# Recognizing the edge strand of a bacterial ubiquitin-like protein

An isoleucine stands out on an exposed β-strand of the target, a bacterial ubiquitin-like domain-containing protein. It offers its backbone to a strand of a 94-residue minibinder and its side chain to the binder's first helix.

Target sequence: MLVPLYGFLKGDTLGLIVLVDDHQPVRDITASLQQAAAPRVPPASHASVYFKGKRLEPHLTVGQAGLEPLDRVDVVPEEGDGV

Starting binder sequence: SEEAELKEVAKMIAEAILDFLRERLKSEDPKKGANFRVEVVISGLKDELTKKIAKYIKEADKPLREEIRKIAKEYGVPEGWDVTIVVVPKPASQ

Structure prediction before any mutation:
Amino acid sequence: MLVPLYGFLKGDTLGLIVLVDDHQPVRDITASLQQAAAPRVPPASHASVYFKGKRLEPHLTVGQAGLEPLDRVDVVPEEGDGV
Amino acid sequence: SEEAELKEVAKMIAEAILDFLRERLKSEDPKKGANFRVEVVISGLKDELTKKIAKYIKEADKPLREEIRKIAKEYGVPEGWDVTIVVVPKPASQ
């Protein structure tokens, strides 16, 4: 099932709409948002997806994470990659 | 059907664009005349499916812009305020 999400990358001034399949791993959201935001926000080596304030394990699928159409996710660089 | 699913997804994306516009206008002074830019990232899908989705988003453009204009007028946005919608494909594999 195709799932459109609201995507916000920490440090970006733009919100993004991300379209994924519910079988894709959550880490694909991380990669796609960072790639789309470059060079506005330099990509971090490690970043996590947050949903309702909780960090999602990157290997979970979009469906396993319970993400539904038009849910909001935030992508936040991990502590080791930022200042 | 695949076509019906893709059209429904395009409609949901259009709704999300309008939500971003409303949220942007609540947090910024519309009299500044800033451009509104929304990027739609199609992530990890096969190339053929990505092209079909991009086509349906493009077909929704005219009715979407009518709604955008109504919202902009509601918030008193000055003439010349521009809205850019960008489709960004990120293919799954190759």
């Amino acid at each position: 099932m195709l799932v459109p999400l609201y995507g916000f990358l920490k440090g970006d001034t733009l919100g993004l709409i991300v379209l994924v399949d519910d079988h894709q791993p959550v880490r694909d959201i991380t990669a796609s948002l960072q790639q789309a935001a470059a060079p506005r926000v330099p990509p971090a080596s490690h970043a996590s997806v947050y949903f309702k304030g909780k960090r999602l394990e990157p290997h979970l699928t979009v469906g396993q994470a319970g993400l539904e159409p038009l849910d909001r996710v935030d992508v936040v660089p991990e502590e080791g990659d930022g200042v | 059907s695949e076509e019906a699913e893709l059209k429904e997804v395009a409609k949901m994306i259009a709704e999300a664009i309008l939500d971003f516009l409303r949220e942007r206008l609540k947090s910024e002074d519309p009299k500044k005349g800033a451009n509104f830019r929304v990027e739609v990232v199609i992530s990890g899908l096969k190339d053929e499916l990505t092209k079909k989705i991009a086509k349906y988003i493009k077909e929704a453009d005219k009715p979407l812009r009518e709604e955008i204009r109504k919202i902009a007028k509601e918030y008193g946005v000055p003439e010349g305020w521009d809205v850019t919608i960008v489709v960004v494909p990120k293919p799954a594999s190759q």

All structures and effects described here come from computation, and none has been confirmed by experiment.

That isoleucine is target Ile17. Binder Glu39, Val41 and Ser43, on the first strand, form backbone hydrogen bonds with it and with target Leu19. The binder's first helix covers both side chains and reaches target Leu2, Pro4 and Tyr6. Each round is compared with the parent sequence, the best design up to that point.

## Round 1: E39L

The E39L change is predicted to hurt binding. Binder Glu39 forms a salt bridge with target Arg40. Leucine gives this up, although it adds packing against target Leu14 and a backbone hydrogen bond to Gly15. The charge pair seems worth more than these gains, and glutamate stays.

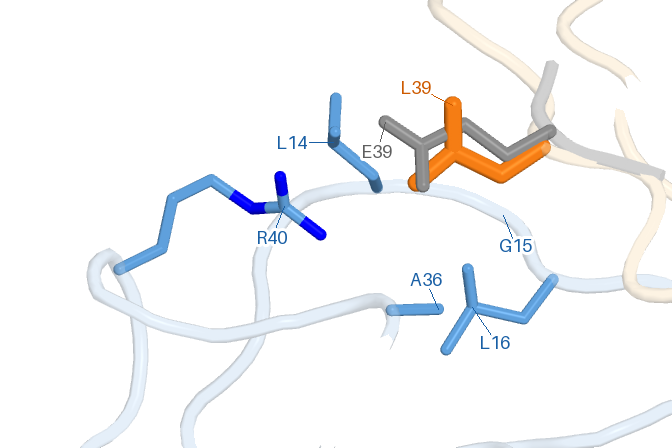
E39L beside target Leu14, Gly15, Leu16 and Arg40, with the old side chain gray, the new one orange and target residues blue. These views use one predicted model apiece and draw its polar contacts as dashes; the text follows the consensus of the predictions, so the two can differ.

## Round 2: W81F

After W81F, the binder is expected to match the parent sequence in affinity. Neither aromatic residue at this loop position makes lasting contact with the target, which probably explains the indifference. Tryptophan is retained.

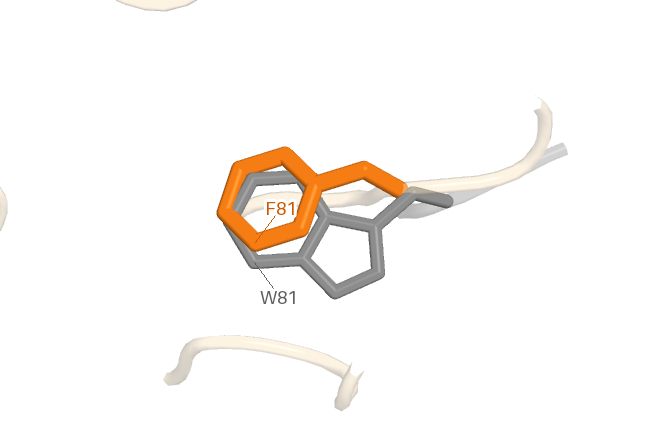
W81F, with no target residue near enough to draw.

## Round 3: L49T

Taken on its own, L49T appears binding-neutral in the model. Binder Leu49, in the second helix, only grazes target Leu2, so little seems to be lost when the shorter threonine gives up that contact. The substitution is not adopted.

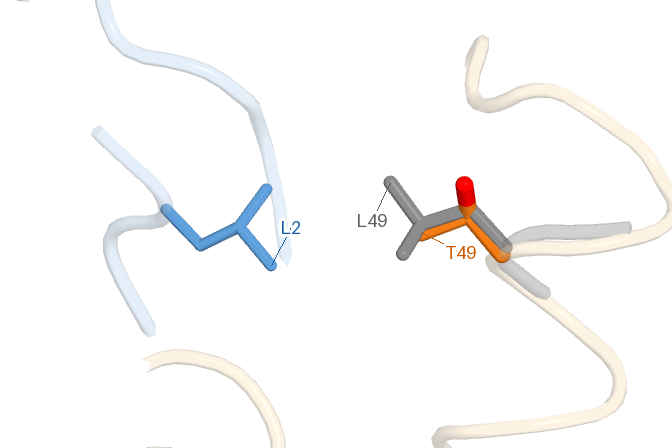
L49T near target Leu2.

## Round 4: V41R, S43N and K90Q

Together, V41R, S43N and K90Q appear to impair predicted binding severely. In the parent sequence, Val41 and Ser43 pair with the target strand, Ser43 also hydrogen-bonds to target Gln24 and Ser32, and second-strand Lys90 rests on target Ser32 and Gln35.

The variant cannot be placed reliably on the target and is discarded. A long, charged arginine may crowd the strand junction, but its effect cannot be separated from the other two.

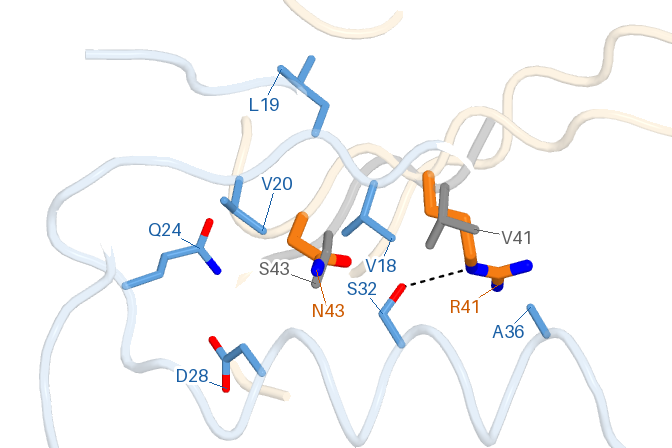
V41R and S43N with target Val18, Leu19, Gln24, Ser32 and Ala36.

## Round 5: M12F, I13V and I53T

The combined M12F, I13V and I53T change greatly hurts modelled binding. These helical binder positions supply nonpolar cover: Met12 over target Pro4 and Pro69, Ile13 over target Ile17, and Ile53 over target Leu19.

No dependable bound arrangement emerges, and the parent sequence stands. A rigid ring, a shorter branch and a polar hydroxyl may collectively spoil the fit to this hydrophobic surface.

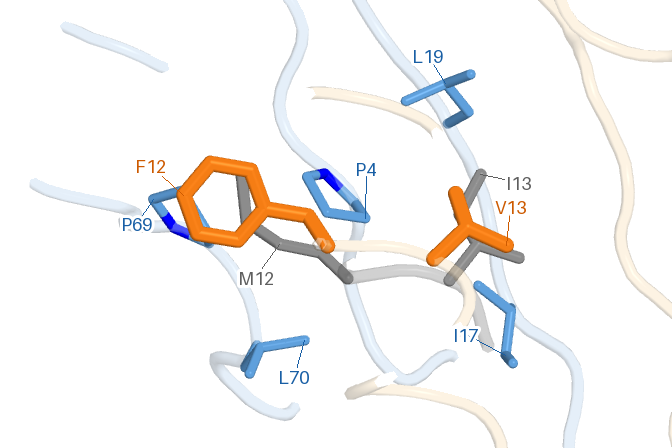
M12F and I13V with target Pro4, Ile17, Leu19 and Pro69.

## Round 6: I13M, I17T and I42M

After I13M, I17T and I42M, the binder is predicted to lose affinity relative to the parent sequence. Binder Met13 reaches target Leu19 as well as Ile17. However, binder Thr17 in the helix now only brushes target Ile17, and binder Met42 in the strand only brushes target Leu19, where both original isoleucines pack properly. Looser cover of these central side chains is a plausible cause, and the set is dropped.

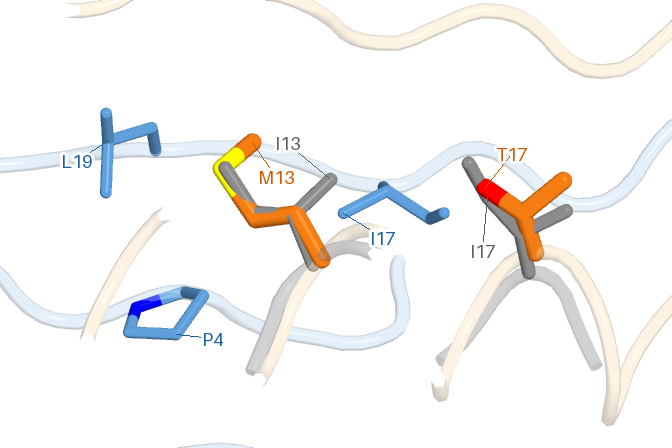
I13M and I17T with target Pro4, Ile17 and Leu19.

## Round 7: E5L, I13L and V41F

Taken as a set, E5L, I13L and V41F strongly disfavor computed binding. In the parent sequence, first-helix Glu5 lightly touches target Met1 and Leu2, Ile13 lies against target Ile17, and Val41 pairs with the target strand.

The variant's position on the target is too uncertain to read contacts from, and it is rejected. Phenylalanine may be too bulky beside the target helix, though either leucine could contribute.

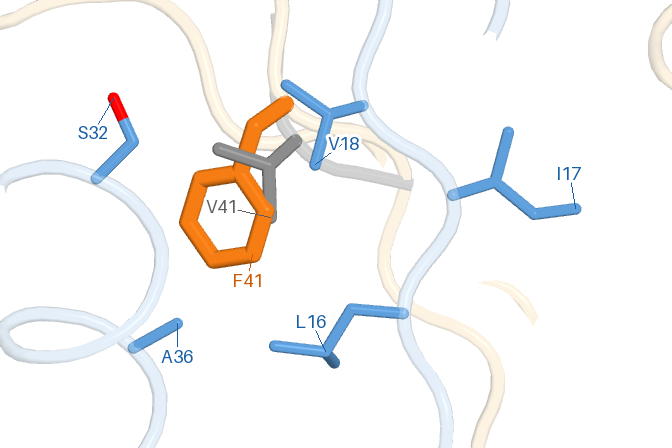
V41F with target Leu16, Ile17, Val18, Ser32 and Ala36.

## Round 8: E15D

E15D appears to have no effect on predicted binding. Binder Glu15, on the first helix, skims target Tyr6 and Leu70. Aspartate keeps the charge but loses these marginal contacts, apparently at little cost. The parent sequence is unchanged.

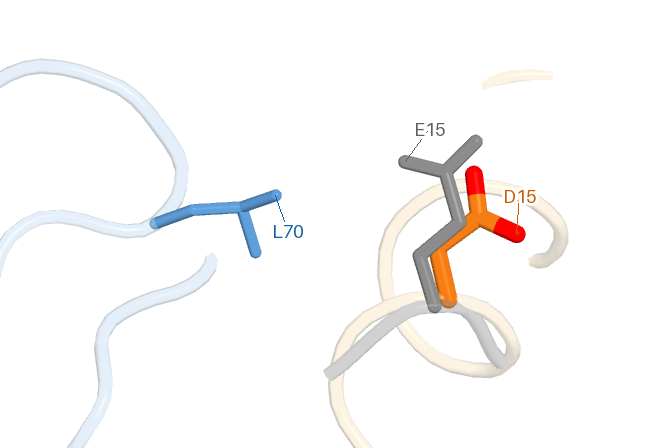
E15D near target Leu70.

## Round 9: E39D, V40T and V41A

The joint E39D, V40T and V41A change is predicted to hurt binding badly. In the parent sequence, this stretch of strand pairs with target Ile17 and Leu19, packs against Leu16 and Ile17, and forms the salt bridge to Arg40.

The model finds no convincing complex, and the set is not kept. Shorter reach at position 39, added polarity at 40 and alanine's weaker preference for strands at 41 could all play a part.

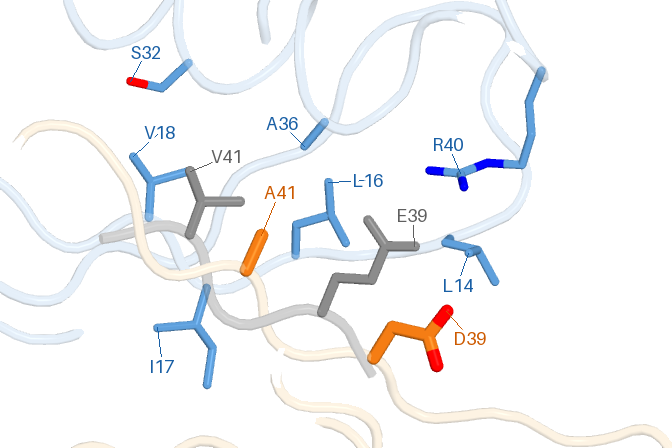
V41A and E39D with target Leu16, Ile17, Val18, Ala36 and Arg40.

## Round 10: F20Y

After F20Y, computed affinity is on a par with that of the parent sequence. Binder Phe20, on the first helix, spreads across target Tyr6, Phe8, Gly15, Leu16 and Ile17. The more polar tyrosine keeps only Phe8 and Gly15, and the contacts do not explain why this costs so little. Phenylalanine remains.

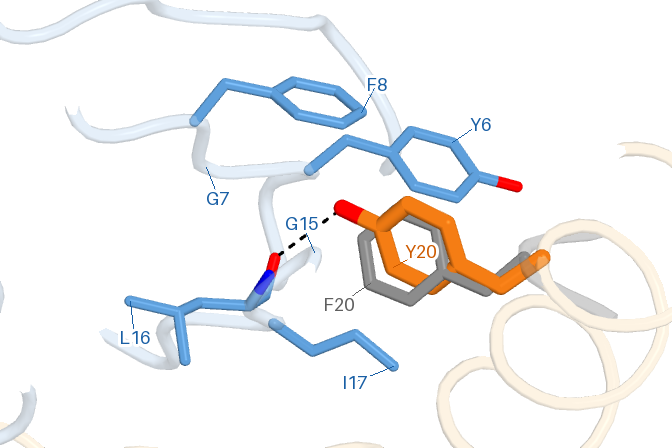
F20Y with target Tyr6, Phe8, Gly15, Leu16 and Ile17.

## Round 11: V41I, G44Y and K90N

Taken together, V41I, G44Y and K90N appear to disfavor binding in the model. Binder Ile41 gains packing on the target's strand and helix, including Val18, Leu33 and Ala36, while binder Tyr44 reaches from its loop to target Asp21 and Gln24.

Against this, binder Asn90 loses target Gln35 and scarcely meets Ser32, and binder Ser43 loses its backbone hydrogen bond to target Gln24. These losses may outweigh the added packing, and none of the three is carried forward.

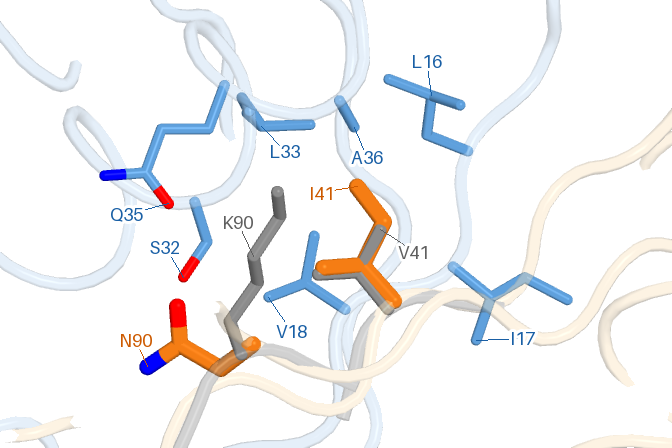
V41I and K90N with target Val18, Ser32, Leu33, Gln35 and Ala36.

## Round 12: G44S

G44S appears to impair modelled binding. Like glycine, serine makes only glancing contact from this loop. Binder Ser43 gains a hydrogen bond to target Gln24, but binder Leu45 and Lys90 lose their packing on target Leu2 and Gln35, respectively. Glycine, which is retained, may allow a backbone turn that residues with side chains adopt less easily.

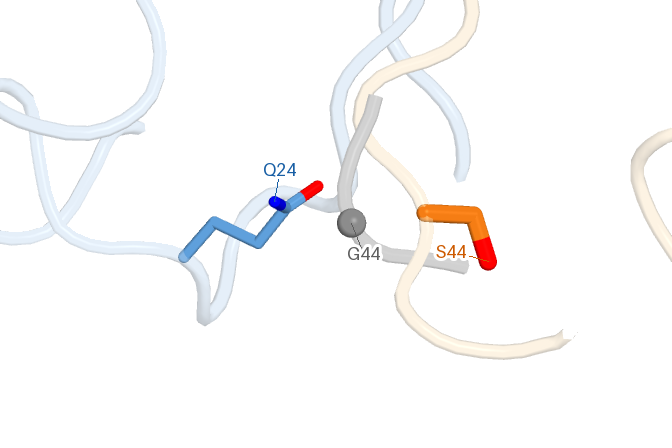
G44S near target Gln24.

## Round 13: K90I

The K90I change is predicted to help binding. Isoleucine lies against the same target helix residues as lysine, Ser32 and Gln35. Elsewhere, binder Val41 gains packing on target Leu16 and Val18, and binder Leu45 on target Leu19.

A β-branched, nonpolar residue may steady the second strand and seat the sheet more closely, although similar secondary contacts also arise in neutral rounds. This variant becomes the parent sequence.

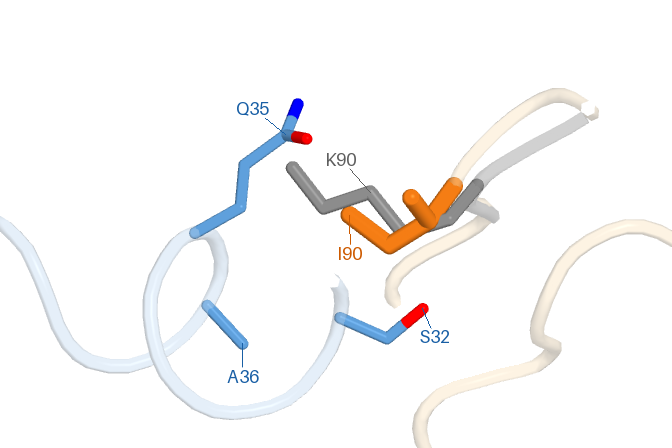
K90I with target Ser32, Gln35 and Ala36.

## Round 14: A14V

After A14V, the binder is expected to show about the same affinity as the new parent sequence. Neither residue at this first-helix position engages the target steadily, so the extra bulk seems to add nothing to the interface. Alanine stays.

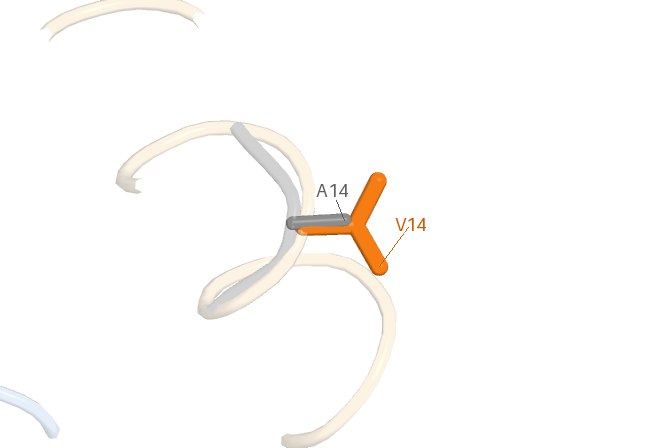
A14V, with no target residue close enough to show.

## Round 15: F20I

Taken on its own, F20I appears neutral for predicted binding. Binder Ile20 still packs against target Tyr6 and Ile17 but gives up Phe8, Gly15 and Leu16. Together with F20Y, this suggests that phenylalanine's full footprint is dispensable. The substitution is not taken up.

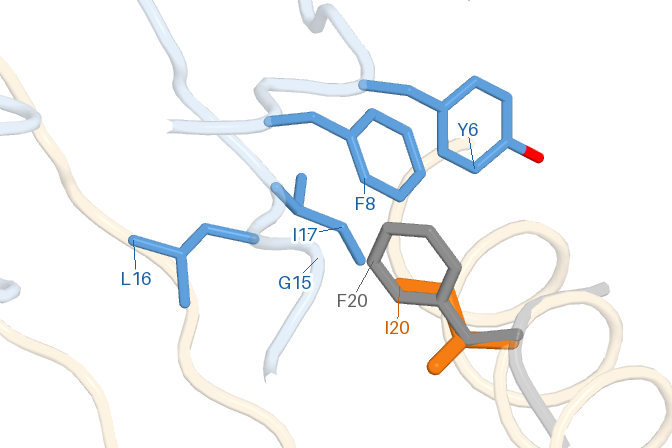
F20I with target Tyr6, Phe8, Gly15, Leu16 and Ile17.

## Round 16: R24K, V38Y and L49I

R24K, V38Y and L49I together appear to improve computed binding. Binder position 24, in the first helix, loses a faint contact with target Leu14, and position 38, in the first strand, loses one with target Ile17. Binder Ile49 grazes target Leu2 as leucine does, while binder Val41 gains packing on target Ser32.

These contacts do little to explain the gain, which may reflect an adjustment within the binder's fold. All three enter the parent sequence, with no way to assign individual credit.

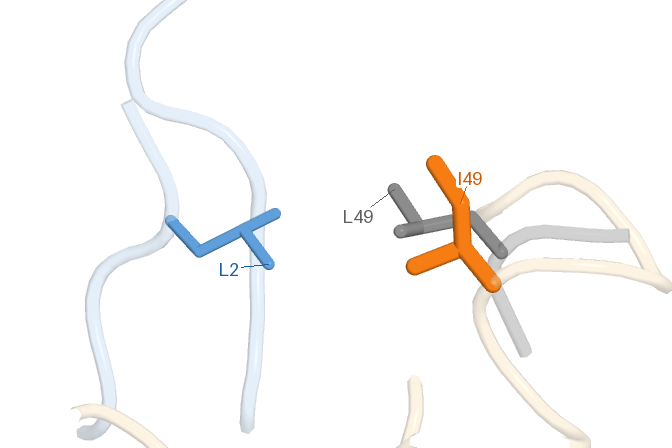
L49I near target Leu2.

## Round 17: S27T, V41I and I42F

The combined S27T, V41I and I42F change is predicted to hurt binding. Binder position 27, in the first helix, stays clear of the target. Binder Phe42 firms up a now marginal contact with target Leu19, while binder Ile41 keeps the backbone pairing but loses target Ser32. Two enlarged neighbours may shift the strand unfavorably, and the set is rejected.

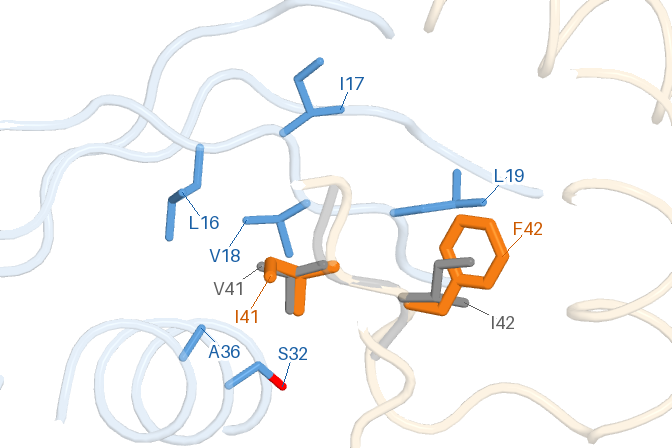
V41I and I42F with target Leu16, Val18, Leu19, Ser32 and Ala36.

## The resulting design

The best design is that of round 16, carrying R24K, V38Y, L49I and K90I. Its predicted binding is far better than that of the starting sequence, and its interface is modelled with confidence.

Final binder sequence: SEEAELKEVAKMIAEAILDFLREKLKSEDPKKGANFRYEVVISGLKDEITKKIAKYIKEADKPLREEIRKIAKEYGVPEGWDVTIVVVPIPASQ

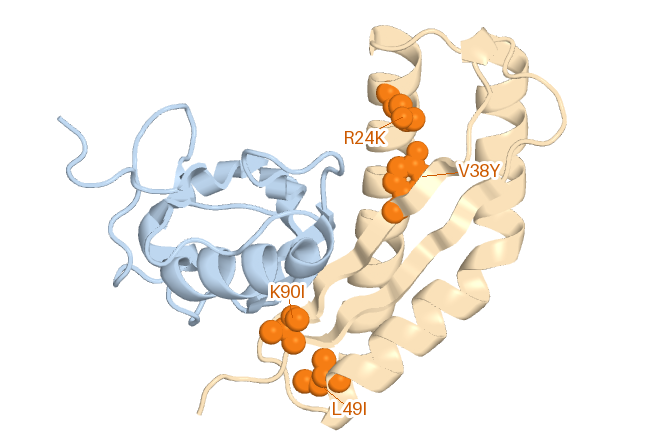
The whole final complex, with the target pale blue, the binder pale orange and side chains that differ from the start as orange spheres.

## What the target asks of a binder

The predictions favor a binder strand that pairs with the backbone of target Ile17 and Leu19. Along it, they favor glutamate at 39 opposite target Arg40, a compact valine at 41, hydrogen-bonding serine at 43, and then glycine at 44. On the second strand, isoleucine at 90 suits target Ser32 and Gln35 better than lysine does.

The favored design also covers the target's sheet with nonpolar binder residues: Val9, Met12, Ile13, Ala16, Ile17, Val40, Leu45 and Ile53. Binder Asp19 hydrogen-bonds to target Tyr6, and binder position 20 accepts phenylalanine, tyrosine or isoleucine.

Single substitutions argue against leucine at 39 and serine at 44. With less certainty, because the evidence comes from combined changes, the predictions also discourage replacing binder Val41 or putting polar side chains into the cover over target Ile17 and Leu19.